# Side-chain replacements in a minibinder against a Mucilaginibacter DUF3630 protein

The target was a DUF3630 family protein from an unclassified Mucilaginibacter, and the sequence used may represent a single domain of it.

Target sequence: MKSITNEIGFKEITIVDDCDFELFYLCAENLGKLLGIAYTNQVHDFDSIYWEFDFMGAMFILHYNIYLGISIYSQKGKDSSPADNKILDEIYELIKDSSIVS

Its site comprised helix residues F21 and Y25, strand residues H44, S48, I49, W51, Y64 and L68, and loop residues D18, C19, D20, D45, F46, D47, I66 and Y67. It thus combined aromatic and aliphatic surfaces with several acidic groups. The binder was a 69-residue minibinder that faced this site with two helices.

Starting binder sequence: SSERERREWRRIQIKMGEGAIAHLQARIPQVIADYLTDSEIEPEDFAAELALNLRRLAKAKRLLAKVRQ

A model of the two together, with the target as the first chain:
Amino acid sequence: MKSITNEIGFKEITIVDDCDFELFYLCAENLGKLLGIAYTNQVHDFDSIYWEFDFMGAMFILHYNIYLGISIYSQKGKDSSPADNKILDEIYELIKDSSIVS
Amino acid sequence: SSERERREWRRIQIKMGEGAIAHLQARIPQVIADYLTDSEIEPEDFAAELALNLRRLAKAKRLLAKVRQ
Repeated sequence: MKSITNEIGFKEITIVDDCDFELFYLCAENLGKLLGIAYTNQVHDFDSIYWEFDFMGAMFILHYNIYLGISIYSQKGKDSSPADNKILDEIYELIKDSSIVS
Repeated sequence: SSERERREWRRIQIKMGEGAIAHLQARIPQVIADYLTDSEIEPEDFAAELALNLRRLAKAKRLLAKVRQ
């Protein structure tokens, strides 16, 4: 698990690089319990899942792509503020040593 | 409720697997057609793009097969 700036130019947490649907659901359930959040505006595309959540007053996406794995990023993407990015860093610190994918 | 949630999720997974396969089955011939018609595409870029889409097709098929078990 790592925190990076992706090729599009915004910050994201890469939880796992390759996984099946079962691991995504386990991750989403464990993350929800760990952060005390619920998912809203659940969008499904042909190869991707986008589940929104609020944490500390900012909106984030739990993202699954069937080829690329699981990630978290600000709902604003490249328009994320420094304040949003600090909250994303807090999410990373909370989950980096957890077993949300196991 | 948890049985209803599992059935809905299984339906979503099947739809995604089928959609991904259909997309890749259309994409792969387009990758080949693009290479045959665009002299600016280098052979190594074509080979990499084709290999990526073939690996993705194999993955989509494995995911769908697993969901159907």

All structures and binding outcomes were computed, and none was measured experimentally. Each variant was built from, and compared with, the best design available at that point, termed the parent.

## 1. A20I

Predicted binding by the A20I variant trailed far behind that of the parent. In helix 1 of the binder, A20 had lain at the edge of contact with target F46, I66 and Y67. With isoleucine, the binder could not be placed reliably on the target, possibly because the branched side chain needed more room than this position offered.

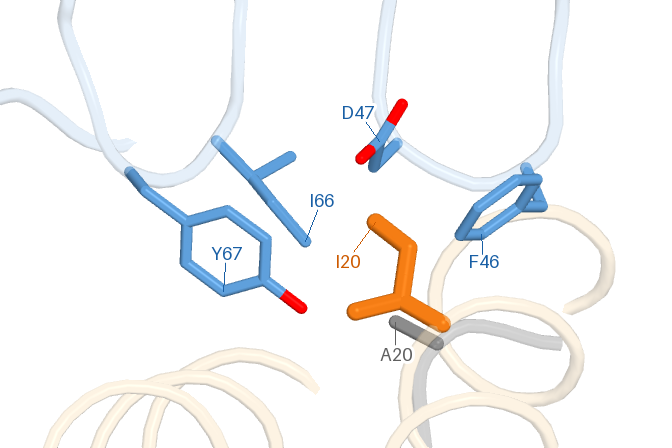
A20I overlaid on the parent's pose near target F46, D47, I66 and Y67, with the old side chain in gray, the new one in orange and target residues in blue. These views use one predicted model apiece and draw its polar contacts as dashes; the discussion ignores those that don't recur across predictions.

## 2. G17L

The prediction was that G17L strengthened binding. G17 in helix 1 had made no consistent contact, whereas leucine rested against target F21. Binder M16 also gained contacts with target H44 and D45, while binder L63 and V67 lost theirs with F21. Leucine probably helped by covering the aromatic ring, and may also have steadied the helix relative to glycine. G17L was carried forward.

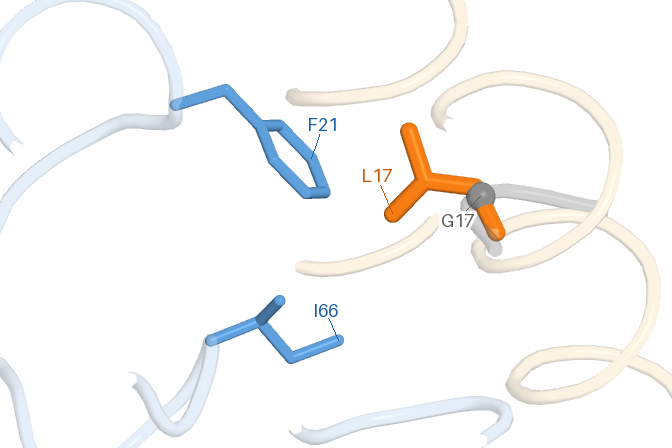
G17L with target F21 and I66.

## 3. R56I

For the binder carrying R56I, the modelled association was strongly disfavored relative to the parent. R56 in helix 2 had lain against target Y67, and the isoleucine variant yielded no dependable binding arrangement. Arginine can lay its long chain and charged end across an aromatic ring, which a short, branched side chain may have been unable to imitate.

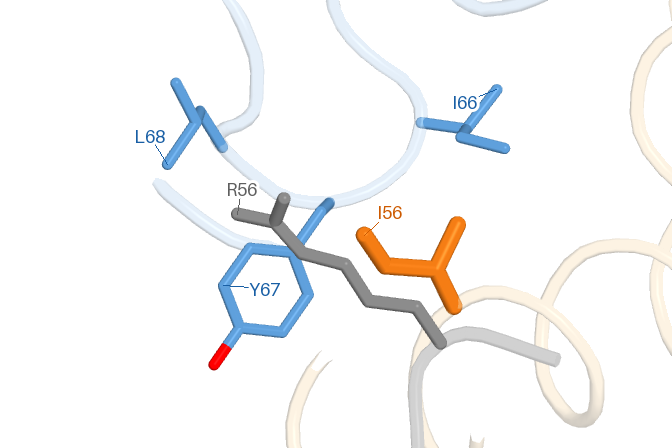
R56I with target I66, Y67 and L68.

## 4. M16A

Under M16A, computed binding was much worse. From helix 1, M16 had reached target F21 and the whole stretch from H44 to I49. Truncation to alanine left the complex without a well-defined geometry, suggesting that the methionine served as a central anchor.

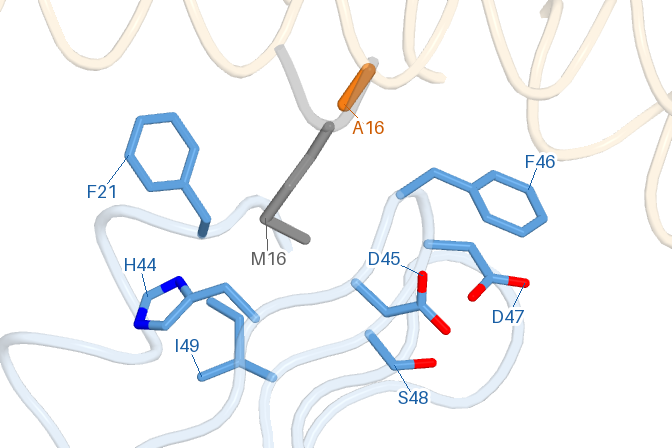
M16A with target F21 and H44 through I49.

## 5. L24Y

Predicted binding under L24Y was severely impaired. L24 in helix 1 had only grazed target Y67, whereas tyrosine contacted both F46 and Y67. Binder R56 also gained a backbone hydrogen bond with Y67, and binder K59 came against the same residue. These added contacts did not explain the loss, although the larger ring may have strained the fit.

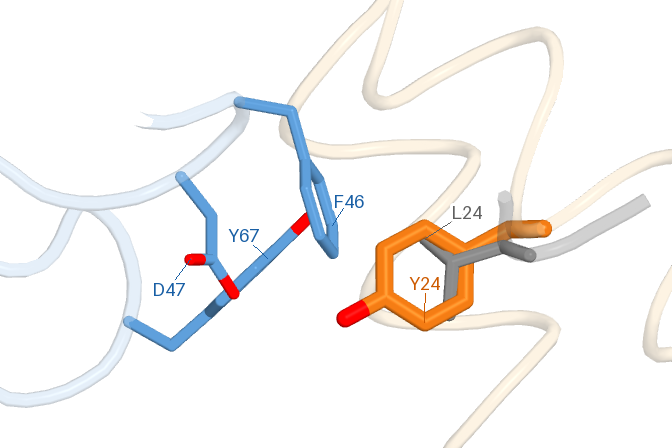
L24Y with target F46, D47 and Y67.

## 6. R56M

Modelled binding by the R56M variant fell far short of that of the parent. Methionine retained the contact that arginine had made with target Y67, so touching the ring was not sufficient. The missing charged, hydrogen-bonding end group was a plausible cause, given the acidity of the site.

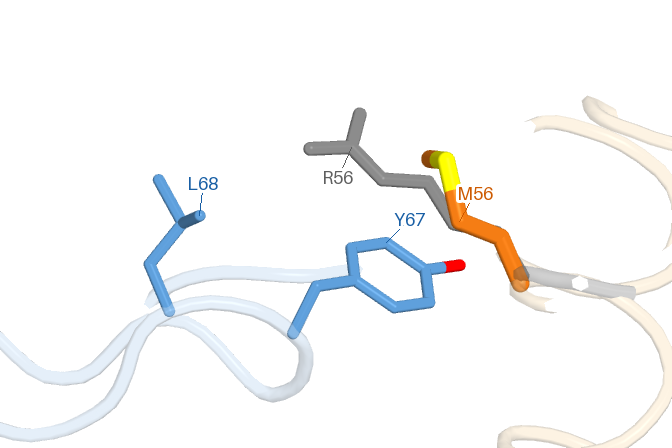
R56M with target Y67 and L68.

## 7. W9R

The calculations indicated that W9R strengthened binding. In the starting design, W9 of helix 1 had touched target F24, Y25 and I49, but in the parent it met only Y25, as did the new arginine. The contacts therefore did not account for the gain, though a flexible, positive side chain may have better suited this acidic target. W9R was retained.

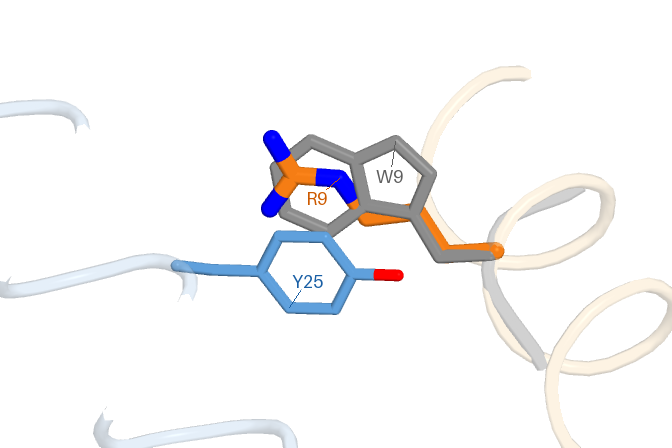
W9R with target Y25.

## 8. I12E and G19N

For the binder carrying I12E and G19N, both in helix 1, the predicted association was disfavored relative to the parent. I12 had rested on target H44, which glutamate only brushed, while position 19 remained marginal to target F46. Binder M16 lost its contact with H44, and binder A20 lost one it had made with F46 in the parent. Reduced nonpolar cover of H44 may have contributed, but neither replacement was tested alone.

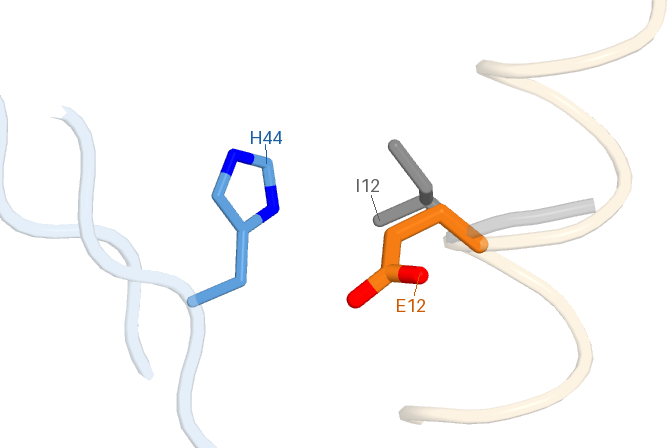
I12E with target H44.

## 9. R9M and R56W

Under R9M together with R56W, computed binding was worse. Methionine kept the contact with target Y25, tryptophan kept that with target Y67, and binder L24 came against Y67 as well. Nothing in these contacts explained the decline. Both replacements removed a positive charge, which may have mattered, but their effects could not be separated.

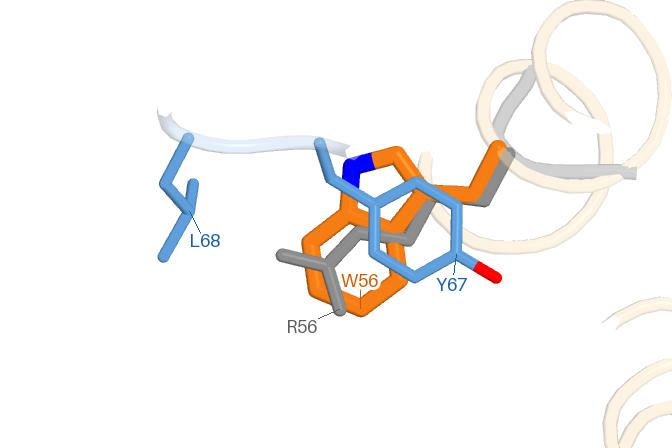
R56W with target Y67 and L68.

## 10. M16Y

Modelled binding under M16Y was greatly impaired. Methionine had fitted between target F21 and the H44–I49 stretch, whereas tyrosine gave no credible docked structure. Together with M16A, this suggested that the position needed a side chain long enough to fill the space and flexible enough to follow its shape.

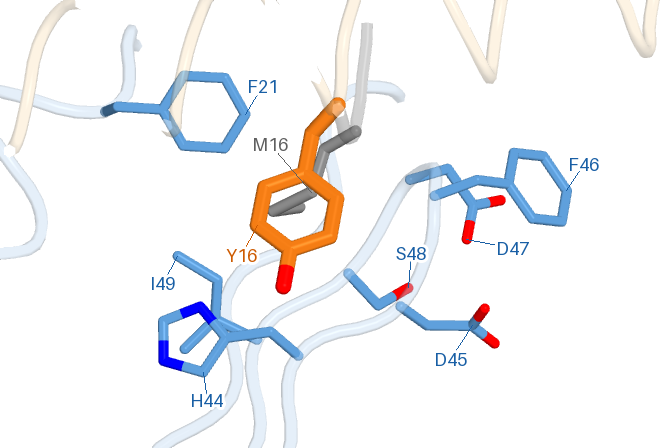
M16Y with target F21 and H44 through I49.

## 11. A20Y

Predicted binding by the A20Y variant lagged far behind that of the parent. Binder A20 had sat against target F46, and with tyrosine the placement of the binder became uncertain. As with isoleucine, crowding where helix 1 approached the target loops was the likely cause.

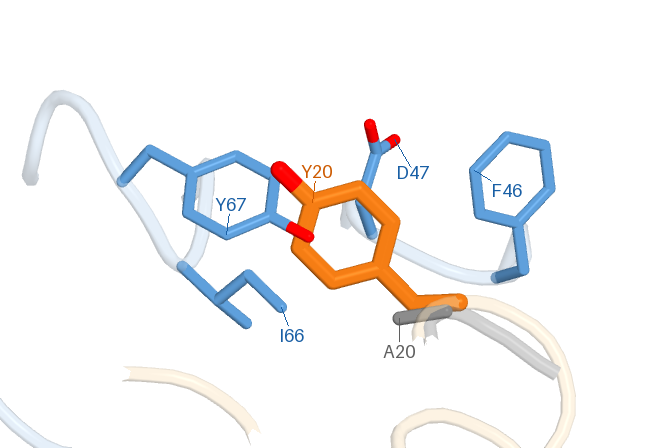
A20Y overlaid on the parent's pose near target F46, D47, I66 and Y67.

## 12. R7E and L24V

R7E and L24V together were expected to strengthen binding. Position 7 in helix 1 made no persistent target contact as either arginine or glutamate, and V24 skimmed target Y67 much as L24 had. The contacts offered no explanation, and neither replacement could be credited individually. Both were carried forward.

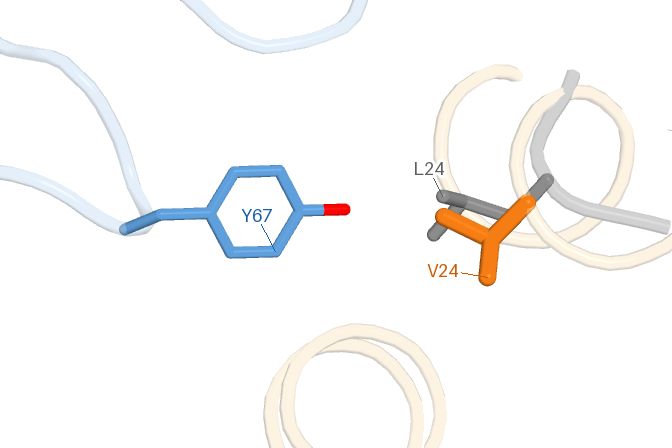
L24V with target Y67.

## 13. I12V and R56P

For the binder carrying I12V and R56P, the computed association was heavily disfavored relative to the parent. Valine still met target H44, and proline still met target Y67. Proline removed the positive charge and tends to disrupt helices, making it the likelier cause, although a contribution from I12V could not be excluded.

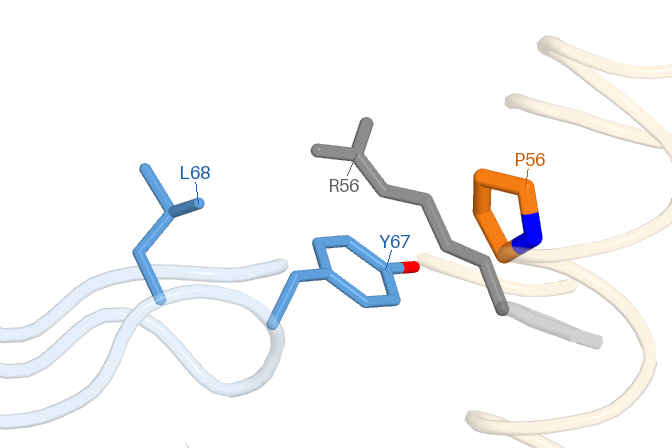
R56P with target Y67 and L68.

## 14. A20V

Under A20V, predicted binding was worse. Alanine had lightly touched target F46, I66 and Y67, whereas valine pressed against F46, D47 and I66. Binder M16 meanwhile lost its contacts with target D45, F46 and I49. Even this modest enlargement appeared to gain local contact at the cost of unseating the anchor.

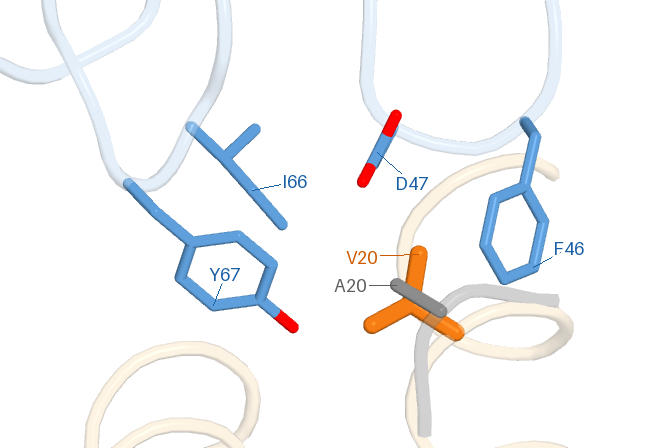
A20V with target F46, D47, I66 and Y67.

## 15. K59W

Modelled binding under K59W was essentially preserved. K59 in helix 2 had formed a salt bridge with target D18 and a hydrogen bond to the backbone of target I66. Tryptophan gave up the salt bridge, kept a hydrogen bond to that backbone, and lay against target C19 and Y67. The new packing may have offset the lost charge pair. With no clear gain, the parent was kept.

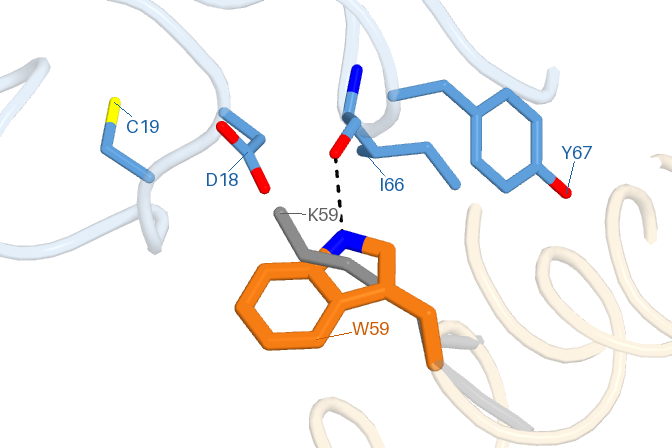
K59W with target D18, C19, I66 and Y67.

## 16. R56N

Predicted binding by the R56N variant trailed that of the parent. Asparagine, like arginine, contacted target Y67. The loss was smaller than those seen with isoleucine or methionine in an earlier parent, hinting that polarity helped but did not substitute for the reach and charge of arginine.

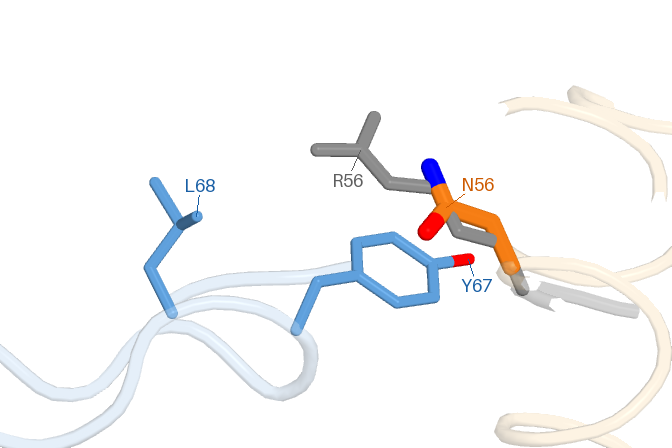
R56N with target Y67 and L68.

## 17. A20Y

A20Y, now in the parent containing R7E and L24V, was predicted to weaken binding sharply. Alanine had made only glancing contact with target F46, I66 and Y67, and tyrosine again produced no trustworthy arrangement of the complex. Shortening binder residue 24, one helical turn away, had apparently not made room for the ring.

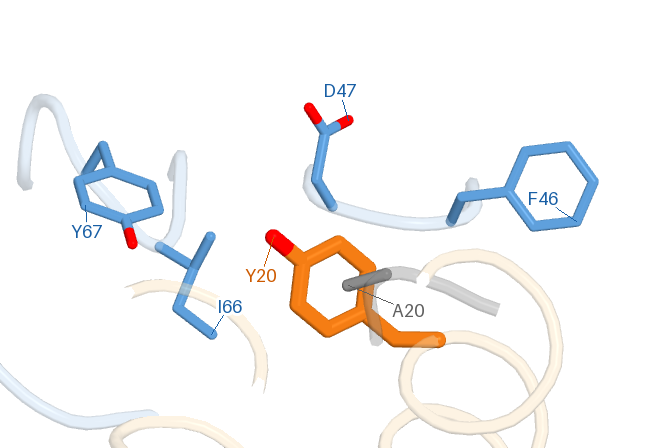
A20Y with target F46, D47, I66 and Y67.

## Final design and preferences of the target

The best design was variant 12, which carried R7E, W9R, G17L and L24V. Its predicted binding was far better than that of the starting design, and its interface was modelled with confidence.

Final binder sequence: SSEREREERRRIQIKMLEGAIAHVQARIPQVIADYLTDSEIEPEDFAAELALNLRRLAKAKRLLAKVRQ

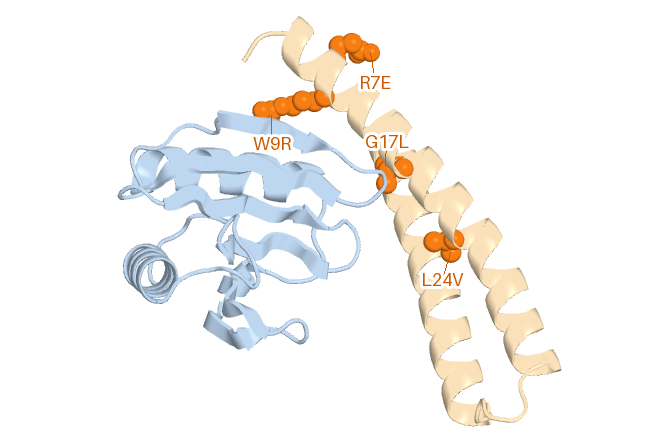
The final complex, with the target in pale blue, the binder in pale orange and side chains that differ from the start as orange spheres.

On helix 1 of the binder, the predictions favored a flexible methionine at position 16, nestled between target F21 and H44–I49, with leucine at 17 adding cover to F21. Arginine was preferred to tryptophan at position 9, beside target Y25. Isoleucine at 12 remained against target H44, although it was varied only in paired replacements.

On helix 2, the predictions favored arginine at position 56 against target Y67. Position 59 accepted lysine or tryptophan, each hydrogen bonding to the backbone of target I66. Several other binder residues contributed contacts but were never varied: Q13 touched F21 and hydrogen bonded to Y25, H23 lay against F46, L63 met D20 and I66, and K66 formed a salt bridge with D20.

The predictions disfavored every enlargement of binder A20 that was tried, alanine or tyrosine at 16, tyrosine at 24, and each variant lacking R56. Overall, they favored a well-seated nonpolar anchor flanked by basic residues, with little bulk where helix 1 passed target F46 and Y67.